An arginine stood out on the target, a spore coat protein U domain-containing protein from Gammaproteobacteria: it placed a positive charge between a protruding loop and a run of largely hydrophobic strand residues. The binder was a 66-residue minibinder. All structures and binding effects described here were computed, and none was measured.

Target sequence: MKRLGILKKISLLLCGCWVCVPTQACTIGSVSESLLQISAQYRSQTATSFNVHCDRGYSIQFSSRNLRDKHGSSFVSNGTHRLRTSMSIMGAKNNLWNTPIEGQTSASGHKYSVAVQLDEQPSLTTPAGRYTDELYVNLLF

Starting binder: NHERERIRIRLQLFTSEQFRRMIRFVIRLLRSGKLSKKERKEMERILKILYINLKYAEASEAQEDD

A model of the two together, with the target as the first chain:
Amino acid sequence: MKRLGILKKISLLLCGCWVCVPTQACTIGSVSESLLQISAQYRSQTATSFNVHCDRGYSIQFSSRNLRDKHGSSFVSNGTHRLRTSMSIMGAKNNLWNTPIEGQTSASGHKYSVAVQLDEQPSLTTPAGRYTDELYVNLLF
Amino acid sequence: NHERERIRIRLQLFTSEQFRRMIRFVIRLLRSGKLSKKERKEMERILKILYINLKYAEASEAQEDD
Repeated sequence: MKRLGILKKISLLLCGCWVCVPTQACTIGSVSESLLQISAQYRSQTATSFNVHCDRGYSIQFSSRNLRDKHGSSFVSNGTHRLRTSMSIMGAKNNLWNTPIEGQTSASGHKYSVAVQLDEQPSLTTPAGRYTDELYVNLLF
Repeated sequence: NHERERIRIRLQLFTSEQFRRMIRFVIRLLRSGKLSKKERKEMERILKILYINLKYAEASEAQEDD
């Protein structure tokens, strides 16, 4: 009797404690496009956007697999063949790549966008096929 | 603590169907009898390039995994 009563009270206390902690300080949500398709025409442009939900200070860093400089020059590649691209960050303080940027705190969400533009005209002698790059967004908090 | 997101960027440079359409057009020109000798030689060179790139496009499209 006494052992069962004590265990029930202890179990109730332990149950109450573990329920109180799903902590998510910062999340990347509402990605509009996880695959950006760029048309094969000079200066064609496409973009993706996402919201960062964060109730504290954070840093955001933009990078890409084929990044060429800190200002968003990159390329899409097909083996050893490449086509130059330019990328621009909107919603951040500047267009700095591979560098942590101070993030905007917003529990309701702060919108960031990245635009990708093709910076050359493919020719008839450019190898046909699929050209790719990858964009990475990292939150540090 | 961190969160990470990856977004893929893709450019499809001409599809196999686009190359087949261009090849059909060039073949029609060659069969028309309206090309000069110089123009015919140029179209035959272009046709070779189109077939090479058709093979590139087909090889790229045959890959189902990213």

The binder's first strand paired through its backbone with the target's G129 to F141 on one side and S34 to I38 on the other. Its second helix lay against the target's loop around L124 to A128, ending near that arginine, R130. Each step mutated the working design, meaning the best binder so far, and was judged against it.

Step 1 introduced L11M and I46V, and predicted affinity was maintained. Methionine reached the same target residues as leucine, I38, A40, L83, L118 and Y131, so a flexible hydrophobic side chain of similar size apparently suited this pocket equally well. The binder's I46 had only grazed the target's L124, leaving valine little to lose. The starting binder remained the working design.

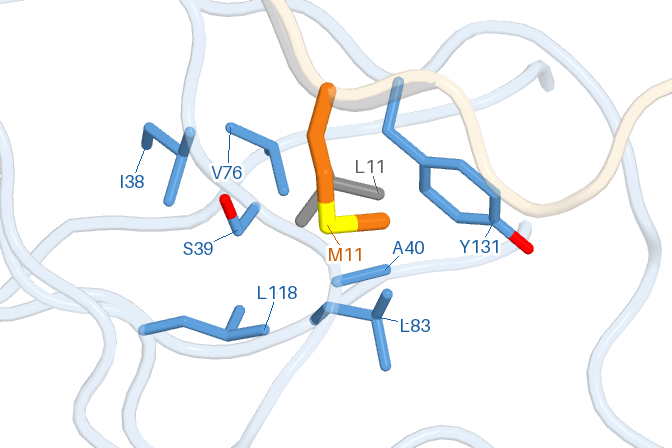
L11M among the target's I38, A40, L83, L118 and Y131, with the old side chain gray, the new one orange and target residues blue. Only one of the repeated predictions is pictured each time, with dashes for its possible hydrogen bonds; the text counts only contacts that most of the models share.

In step 2, the E5I and I49M variant was predicted to bind no differently from the working design. Isoleucine at position 5 kept the target's I28, gave up V31 and reached F50 and V137. Methionine at 49 loosened the contact with the target's L124. Gains and losses may have cancelled, and neither mutation was kept.

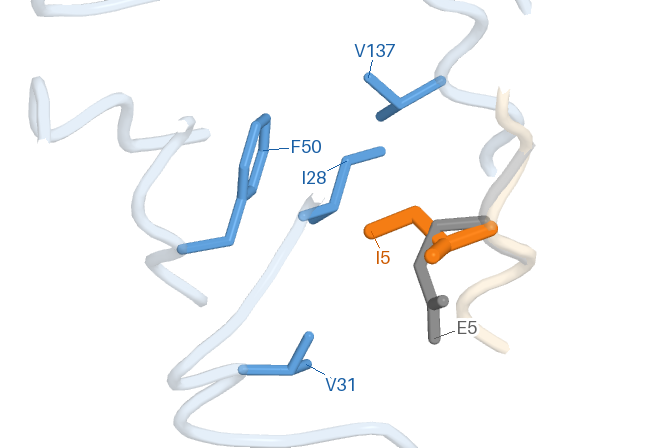
E5I beside the target's I28, V31, F50 and V137.

Step 3, with H2V, L11T and S60L, was a predicted regression. The variant could not be placed reliably on the target, so only the old contacts offered clues. Threonine is short and polar for the hydrophobic pocket that L11 had filled, and leucine lacks the hydroxyl with which S60 could bond to the target's R130 backbone. Either might have mattered; the variant was dropped.

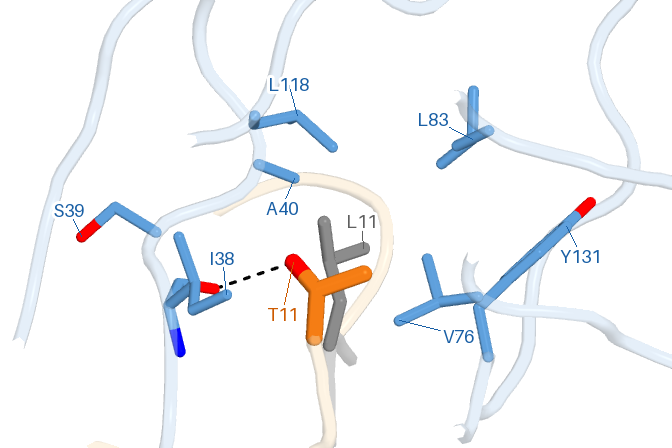
L11T with the target's I38, A40, L83, L118 and Y131.

With H2V and E5I introduced in step 4, computed affinity held steady. Valine rested on the target's L140 as histidine had, and isoleucine again exchanged V31 for F50 and V137. Neither was kept, but the tolerance of H2V here pointed to positions 11 and 60 as likelier sources of the previous loss.

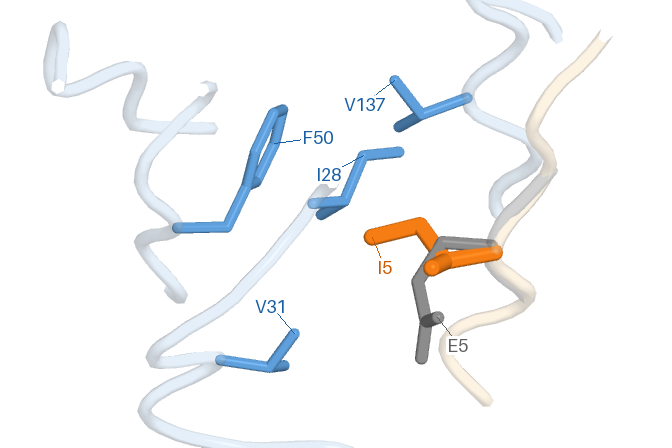
E5I against the target's I28, V31, F50 and V137.

Following F14W, R31E and Y56R in step 5, predicted affinity was unchanged. Tryptophan met the target's P122, where phenylalanine had merely brushed A128 and G129, while arginine at 56 lost tyrosine's contact with A128. The binder's position 31 had no lasting contact with either charge. The working design stayed as it was.

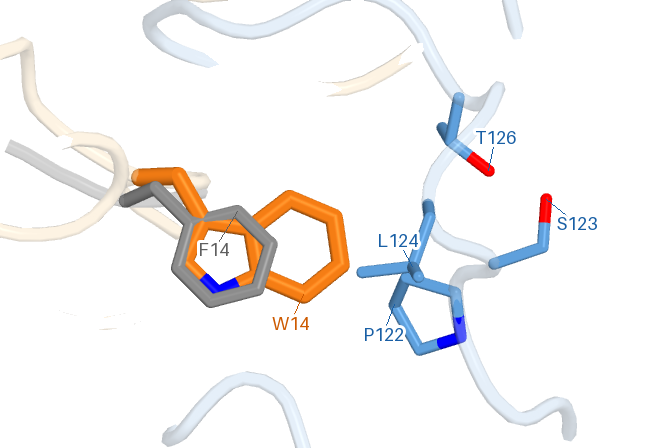
F14W near the target's P122, S123, L124 and T126.

The step 6 variant, L11E with L13I, was predicted to bind far worse than the working design and was discarded. No dependable binding arrangement emerged. Glutamate would have put a charge into the hydrophobic pocket around the target's L83 and L118, a plausible cause because burying a carboxylate is costly. Isoleucine might also have disturbed L13's fit against the target's P122 and Y131.

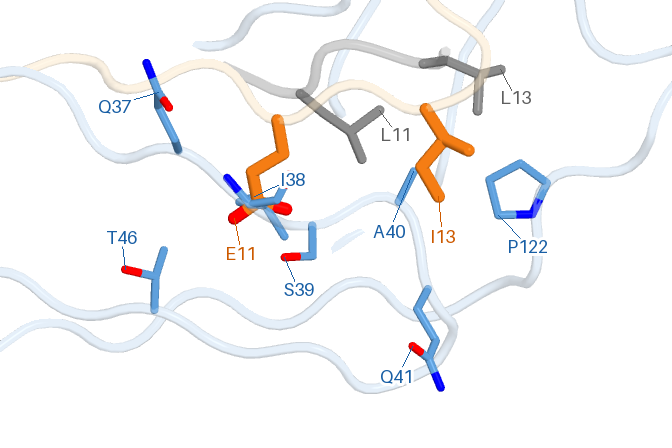
L11E and L13I laid onto the earlier design's pose, with the target's I38, A40 and P122.

Step 7 combined R6Q and I9R and registered a large predicted regression. Its position on the target was too uncertain to interpret. Glutamine could not have retained R6's salt bridge to the target's E134, and arginine brought a long, charged side chain to where I9 had nestled among L36, I38 and V116. Burying that charge seemed the greater liability, though the two were not separated. Both were dropped.

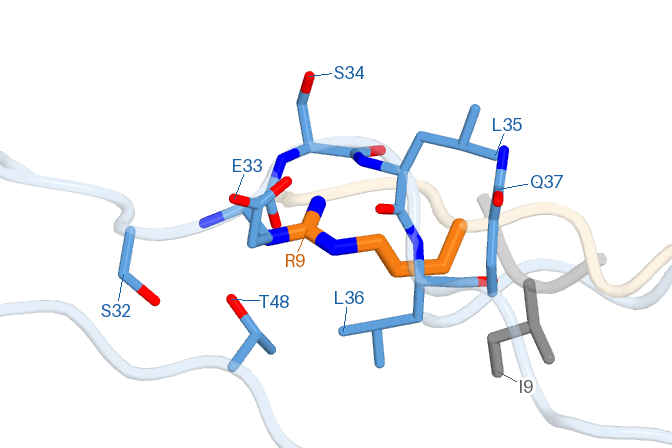
I9R laid onto the earlier design's pose, near the target's S34, L36 and T48.

With I9V, F19L and S60D introduced in step 8, predicted affinity rose sharply. Aspartate kept serine's hydrogen bond to the target's R130 backbone and added a salt bridge to its side chain. Valine stayed in the hydrophobic groove, trading the target's L36 for L135. Leucine at 19 drew back from A128, while the binder's F14 settled against the target's S123, L124 and A128. The new charge pair was an attractive explanation, but no mutation was tested alone. All three entered the working design.

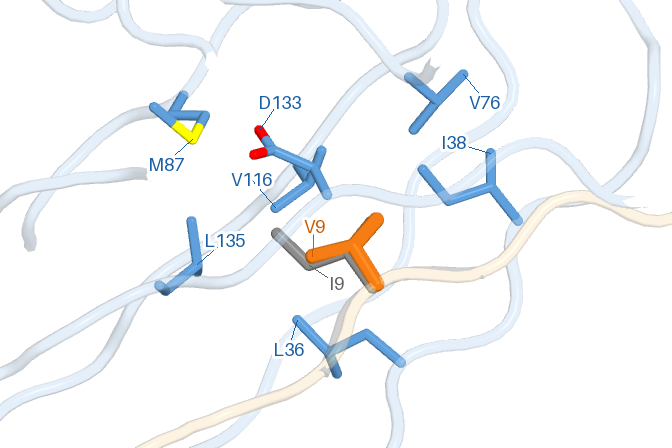
I9V among the target's L36, I38, V116, D133 and L135.

After E3K, L13S and E64Y in step 9, modelled affinity stayed level. Lysine left the target's T27 and I28 for F141, and tyrosine leaned on R130. Serine gave up leucine's contacts with the target's P122, T126 and Y131, but kept the backbone pairing with G129 and added a hydrogen bond there. Position 13 thus appeared not to require a large hydrophobic residue. Nothing was carried forward.

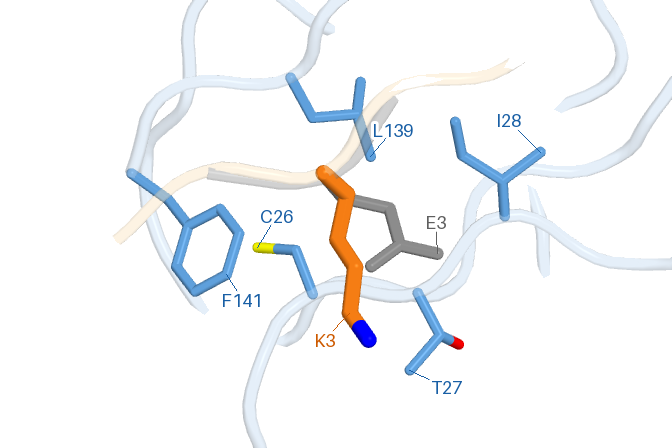
E3K beside the target's T27, I28, L139 and F141.

In step 10, the F14Y and E64P variant was predicted to bind about as well as the working design. Tyrosine preserved the ring's contacts and added a hydrogen bond to the target's S123 backbone, while the binder's backbone at 63 and 64 bonded to R130. Such peripheral bonds may do little more than replace bonds to water. The variant was set aside.

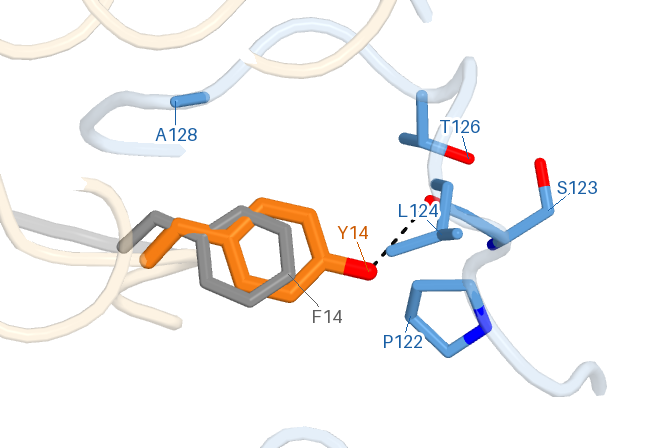
F14Y against the target's S123, L124 and A128.

Step 11, comprising E5W, V9F and Q12E, brought no predicted change and was not adopted. Phenylalanine kept valine's partners and also reached the target's L36, suggesting that the groove had room for a ring. Tryptophan retained the target's V31 but lost I28, and position 12 stayed marginal. The salt bridge between the binder's R6 and the target's E134 disappeared without a net penalty.

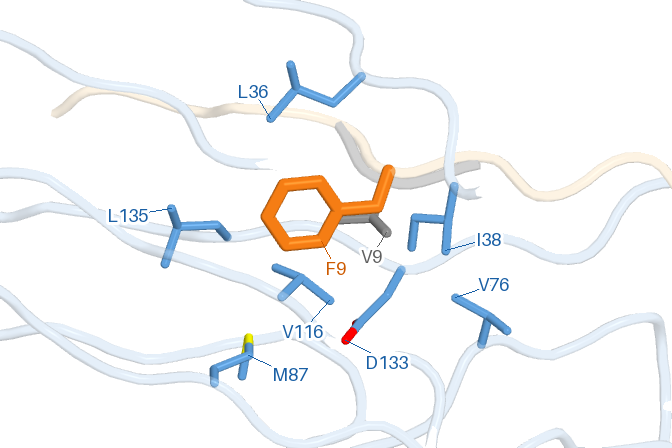
V9F among the target's L36, I38, V116 and L135.

With R6T, F14Y and A57I introduced in step 12, predicted affinity fell. Threonine lost the salt bridge to the target's E134. Isoleucine pressed on the target's A128, which alanine had scarcely reached, and the binder's I49, N53 and Y56 lost contacts with L124 or P127. Since F14Y and loss of that bridge had each been tolerated before, extra bulk at 57 may have pushed the helix off the loop. The working design was retained.

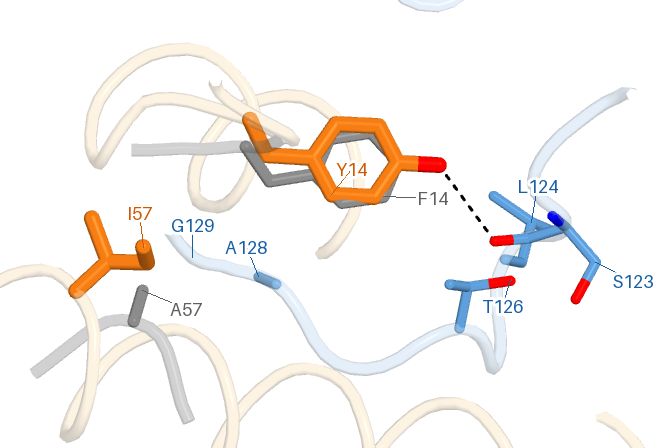
F14Y and A57I around the target's S123, L124, A128 and G129.

Following R10I, F14Y and N53F in step 13, predicted affinity decreased steeply. Isoleucine preserved the strand pairing and removed a positive charge from beside the target's R130. Phenylalanine, however, could not make asparagine's hydrogen bonds to the target's backbone at L124, T126 and A128, and the binder's I49, Y56 and residue 14 also lost loop contacts. Loss of that polar anchor was the likeliest cause, though unproven. None was kept.

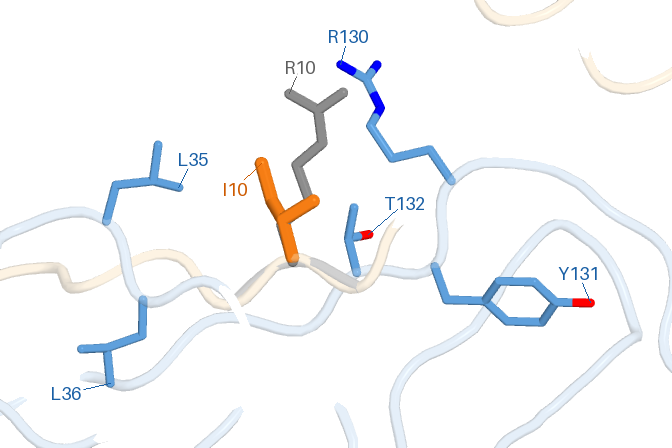
R10I beside the target's L35, L36, R130 and T132.

The step 14 variant, Q18F with N53Q, was predicted to bind better than the working design. Glutamine retained the hydrogen bonds to the target's L124, T126 and A128 backbone, while position 18 made no persistent contact before or after. The contacts did not explain the gain; a better amide reach or a steadier binder fold were both possible. Both mutations joined the working design.

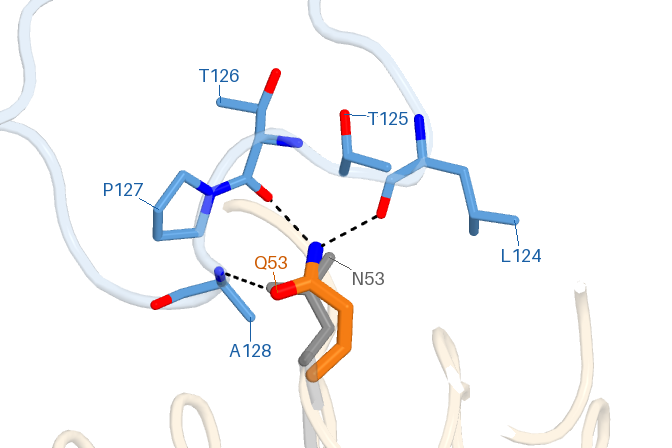
N53Q at the target's loop from L124 to A128.

Step 15, with E3L, V9Y and R10Q, left predicted binding unchanged. Leucine added contacts with the target's C26 and F141, and tyrosine fitted among L36, I38, V116 and L135. Glutamine removed the like-charge pairing with the target's R130 and touched T132. This tolerance suggested that losing the binder's R10 had not in itself caused the drop in step 13. The variant was not retained.

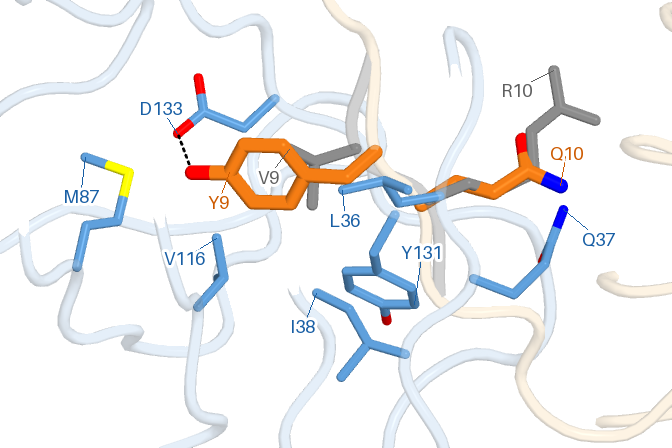
V9Y and R10Q with the target's L36, I38, V116 and D133.

With R6V, L11Q and L13R introduced in step 16, computed affinity fell. Glutamine withdrew from the target's L83, L118 and Y131 side chains, and the binder's V9 lost V116 and L135. Valine at 6 gave up the E134 salt bridge, while arginine at 13 bonded to the target's S123 backbone. A polar residue at 11 again accompanied a loss, consistent with a pocket that needed hydrophobic filling. All three were dropped.

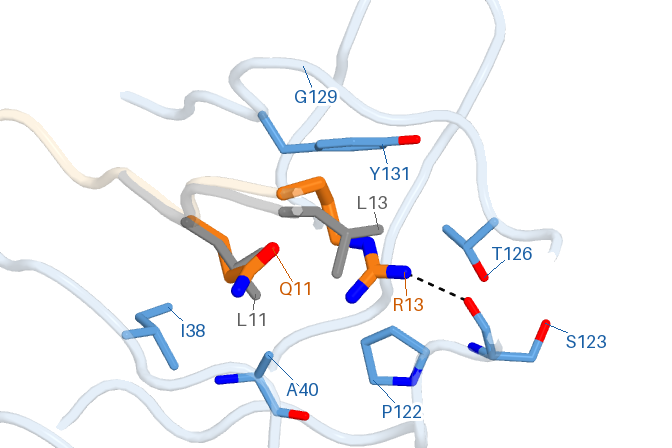
L13R and L11Q near the target's I38, A40, P122, S123 and Y131.

After R8F and A57Q in step 17, predicted affinity decreased. Phenylalanine kept the backbone pairing with the target's S34 and L36 and touched E134. Glutamine bonded to the target's G129 backbone, but the binder's F14 lost S123. The contacts gave no clear cause, although crowding at 57 and removal of a positive charge near E134 were candidates. Neither mutation was kept.

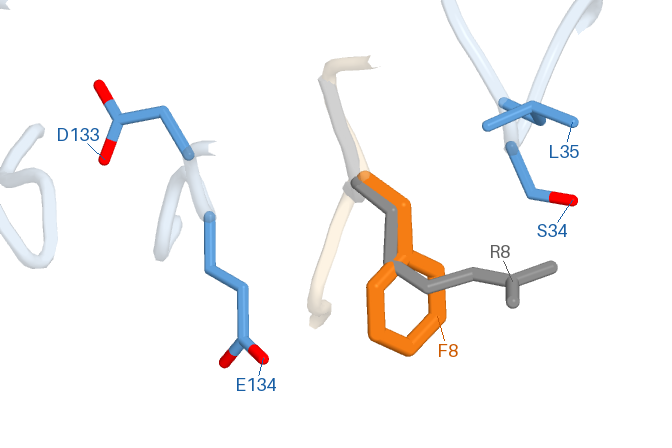
R8F beside the target's S34, L35, D133 and E134.

In step 18, the R4E and V9T variant was predicted to bind on a par with the working design, which stayed in place. Glutamate lay against the target's N138 just as arginine had. Threonine kept the target's I38 and D133 but lost L36, V116 and L135. Position 9 therefore seemed to accept a small, uncharged polar residue even with looser packing.

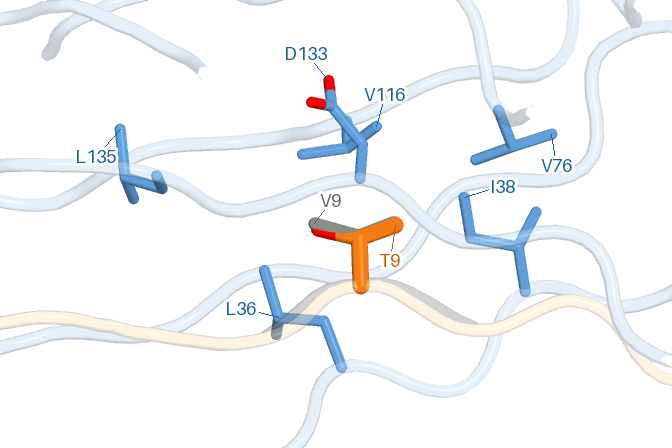
V9T among the target's L36, I38, V116, D133 and L135.

Step 19, E5Q with A57V, was a predicted regression and was not adopted. Glutamine kept glutamate's contacts with the target's I28 and V31. Valine bore on A128, while the binder's I7 lost the target's V31 and L135, and F14 lost S123. Position 5 had tolerated other residues, whereas every enlargement of A57 accompanied a loss, making crowding there the more plausible cause.

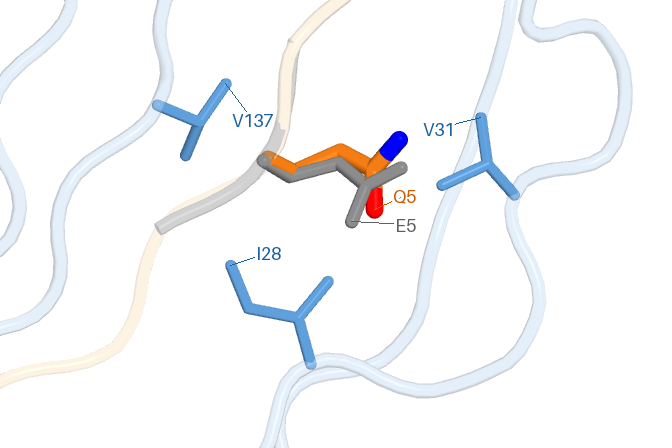
E5Q beside the target's I28, V31 and V137.

The best design overall came from step 14 and carried I9V, Q18F, F19L, N53Q and S60D. It was predicted to bind far better than the starting binder, with a confidently modelled interface.

Final binder: NHERERIRVRLQLFTSEFLRRMIRFVIRLLRSGKLSKKERKEMERILKILYIQLKYAEADEAQEDD

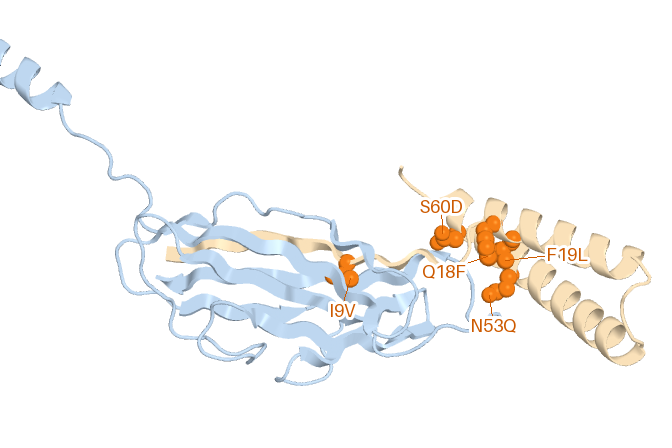
The final complex, with the target pale blue, the binder pale orange and side chains that differ from the start shown as orange spheres.

Taken together, the predictions favored a binder strand paired along both sides, with hydrophobic residues facing into the target's groove. Binder position 11 appeared the most demanding: leucine or methionine suited the pocket at the target's L83, L118 and Y131, while threonine, glutamine and glutamate appeared only in weaker variants. Position 9 accepted uncharged residues from valine and threonine to tyrosine, but arginine accompanied a large loss. The binder's I7 also lay in the groove and was never varied. Positions 2 to 5, 10 and 13 were more permissive, and R6 was prudent to keep, since every variant replacing it fared worse.

On the binder's helix, the predictions favored an amide at 53 to bond with the target's loop backbone, a small alanine at 57 beside the target's A128, and aspartate at 60 facing the target's R130. All of these preferences were inferred from combined mutations. The changes to avoid, on that evidence, were charge at 9, charge or polarity at 11, an aromatic ring in place of the amide at 53, and added bulk at 57.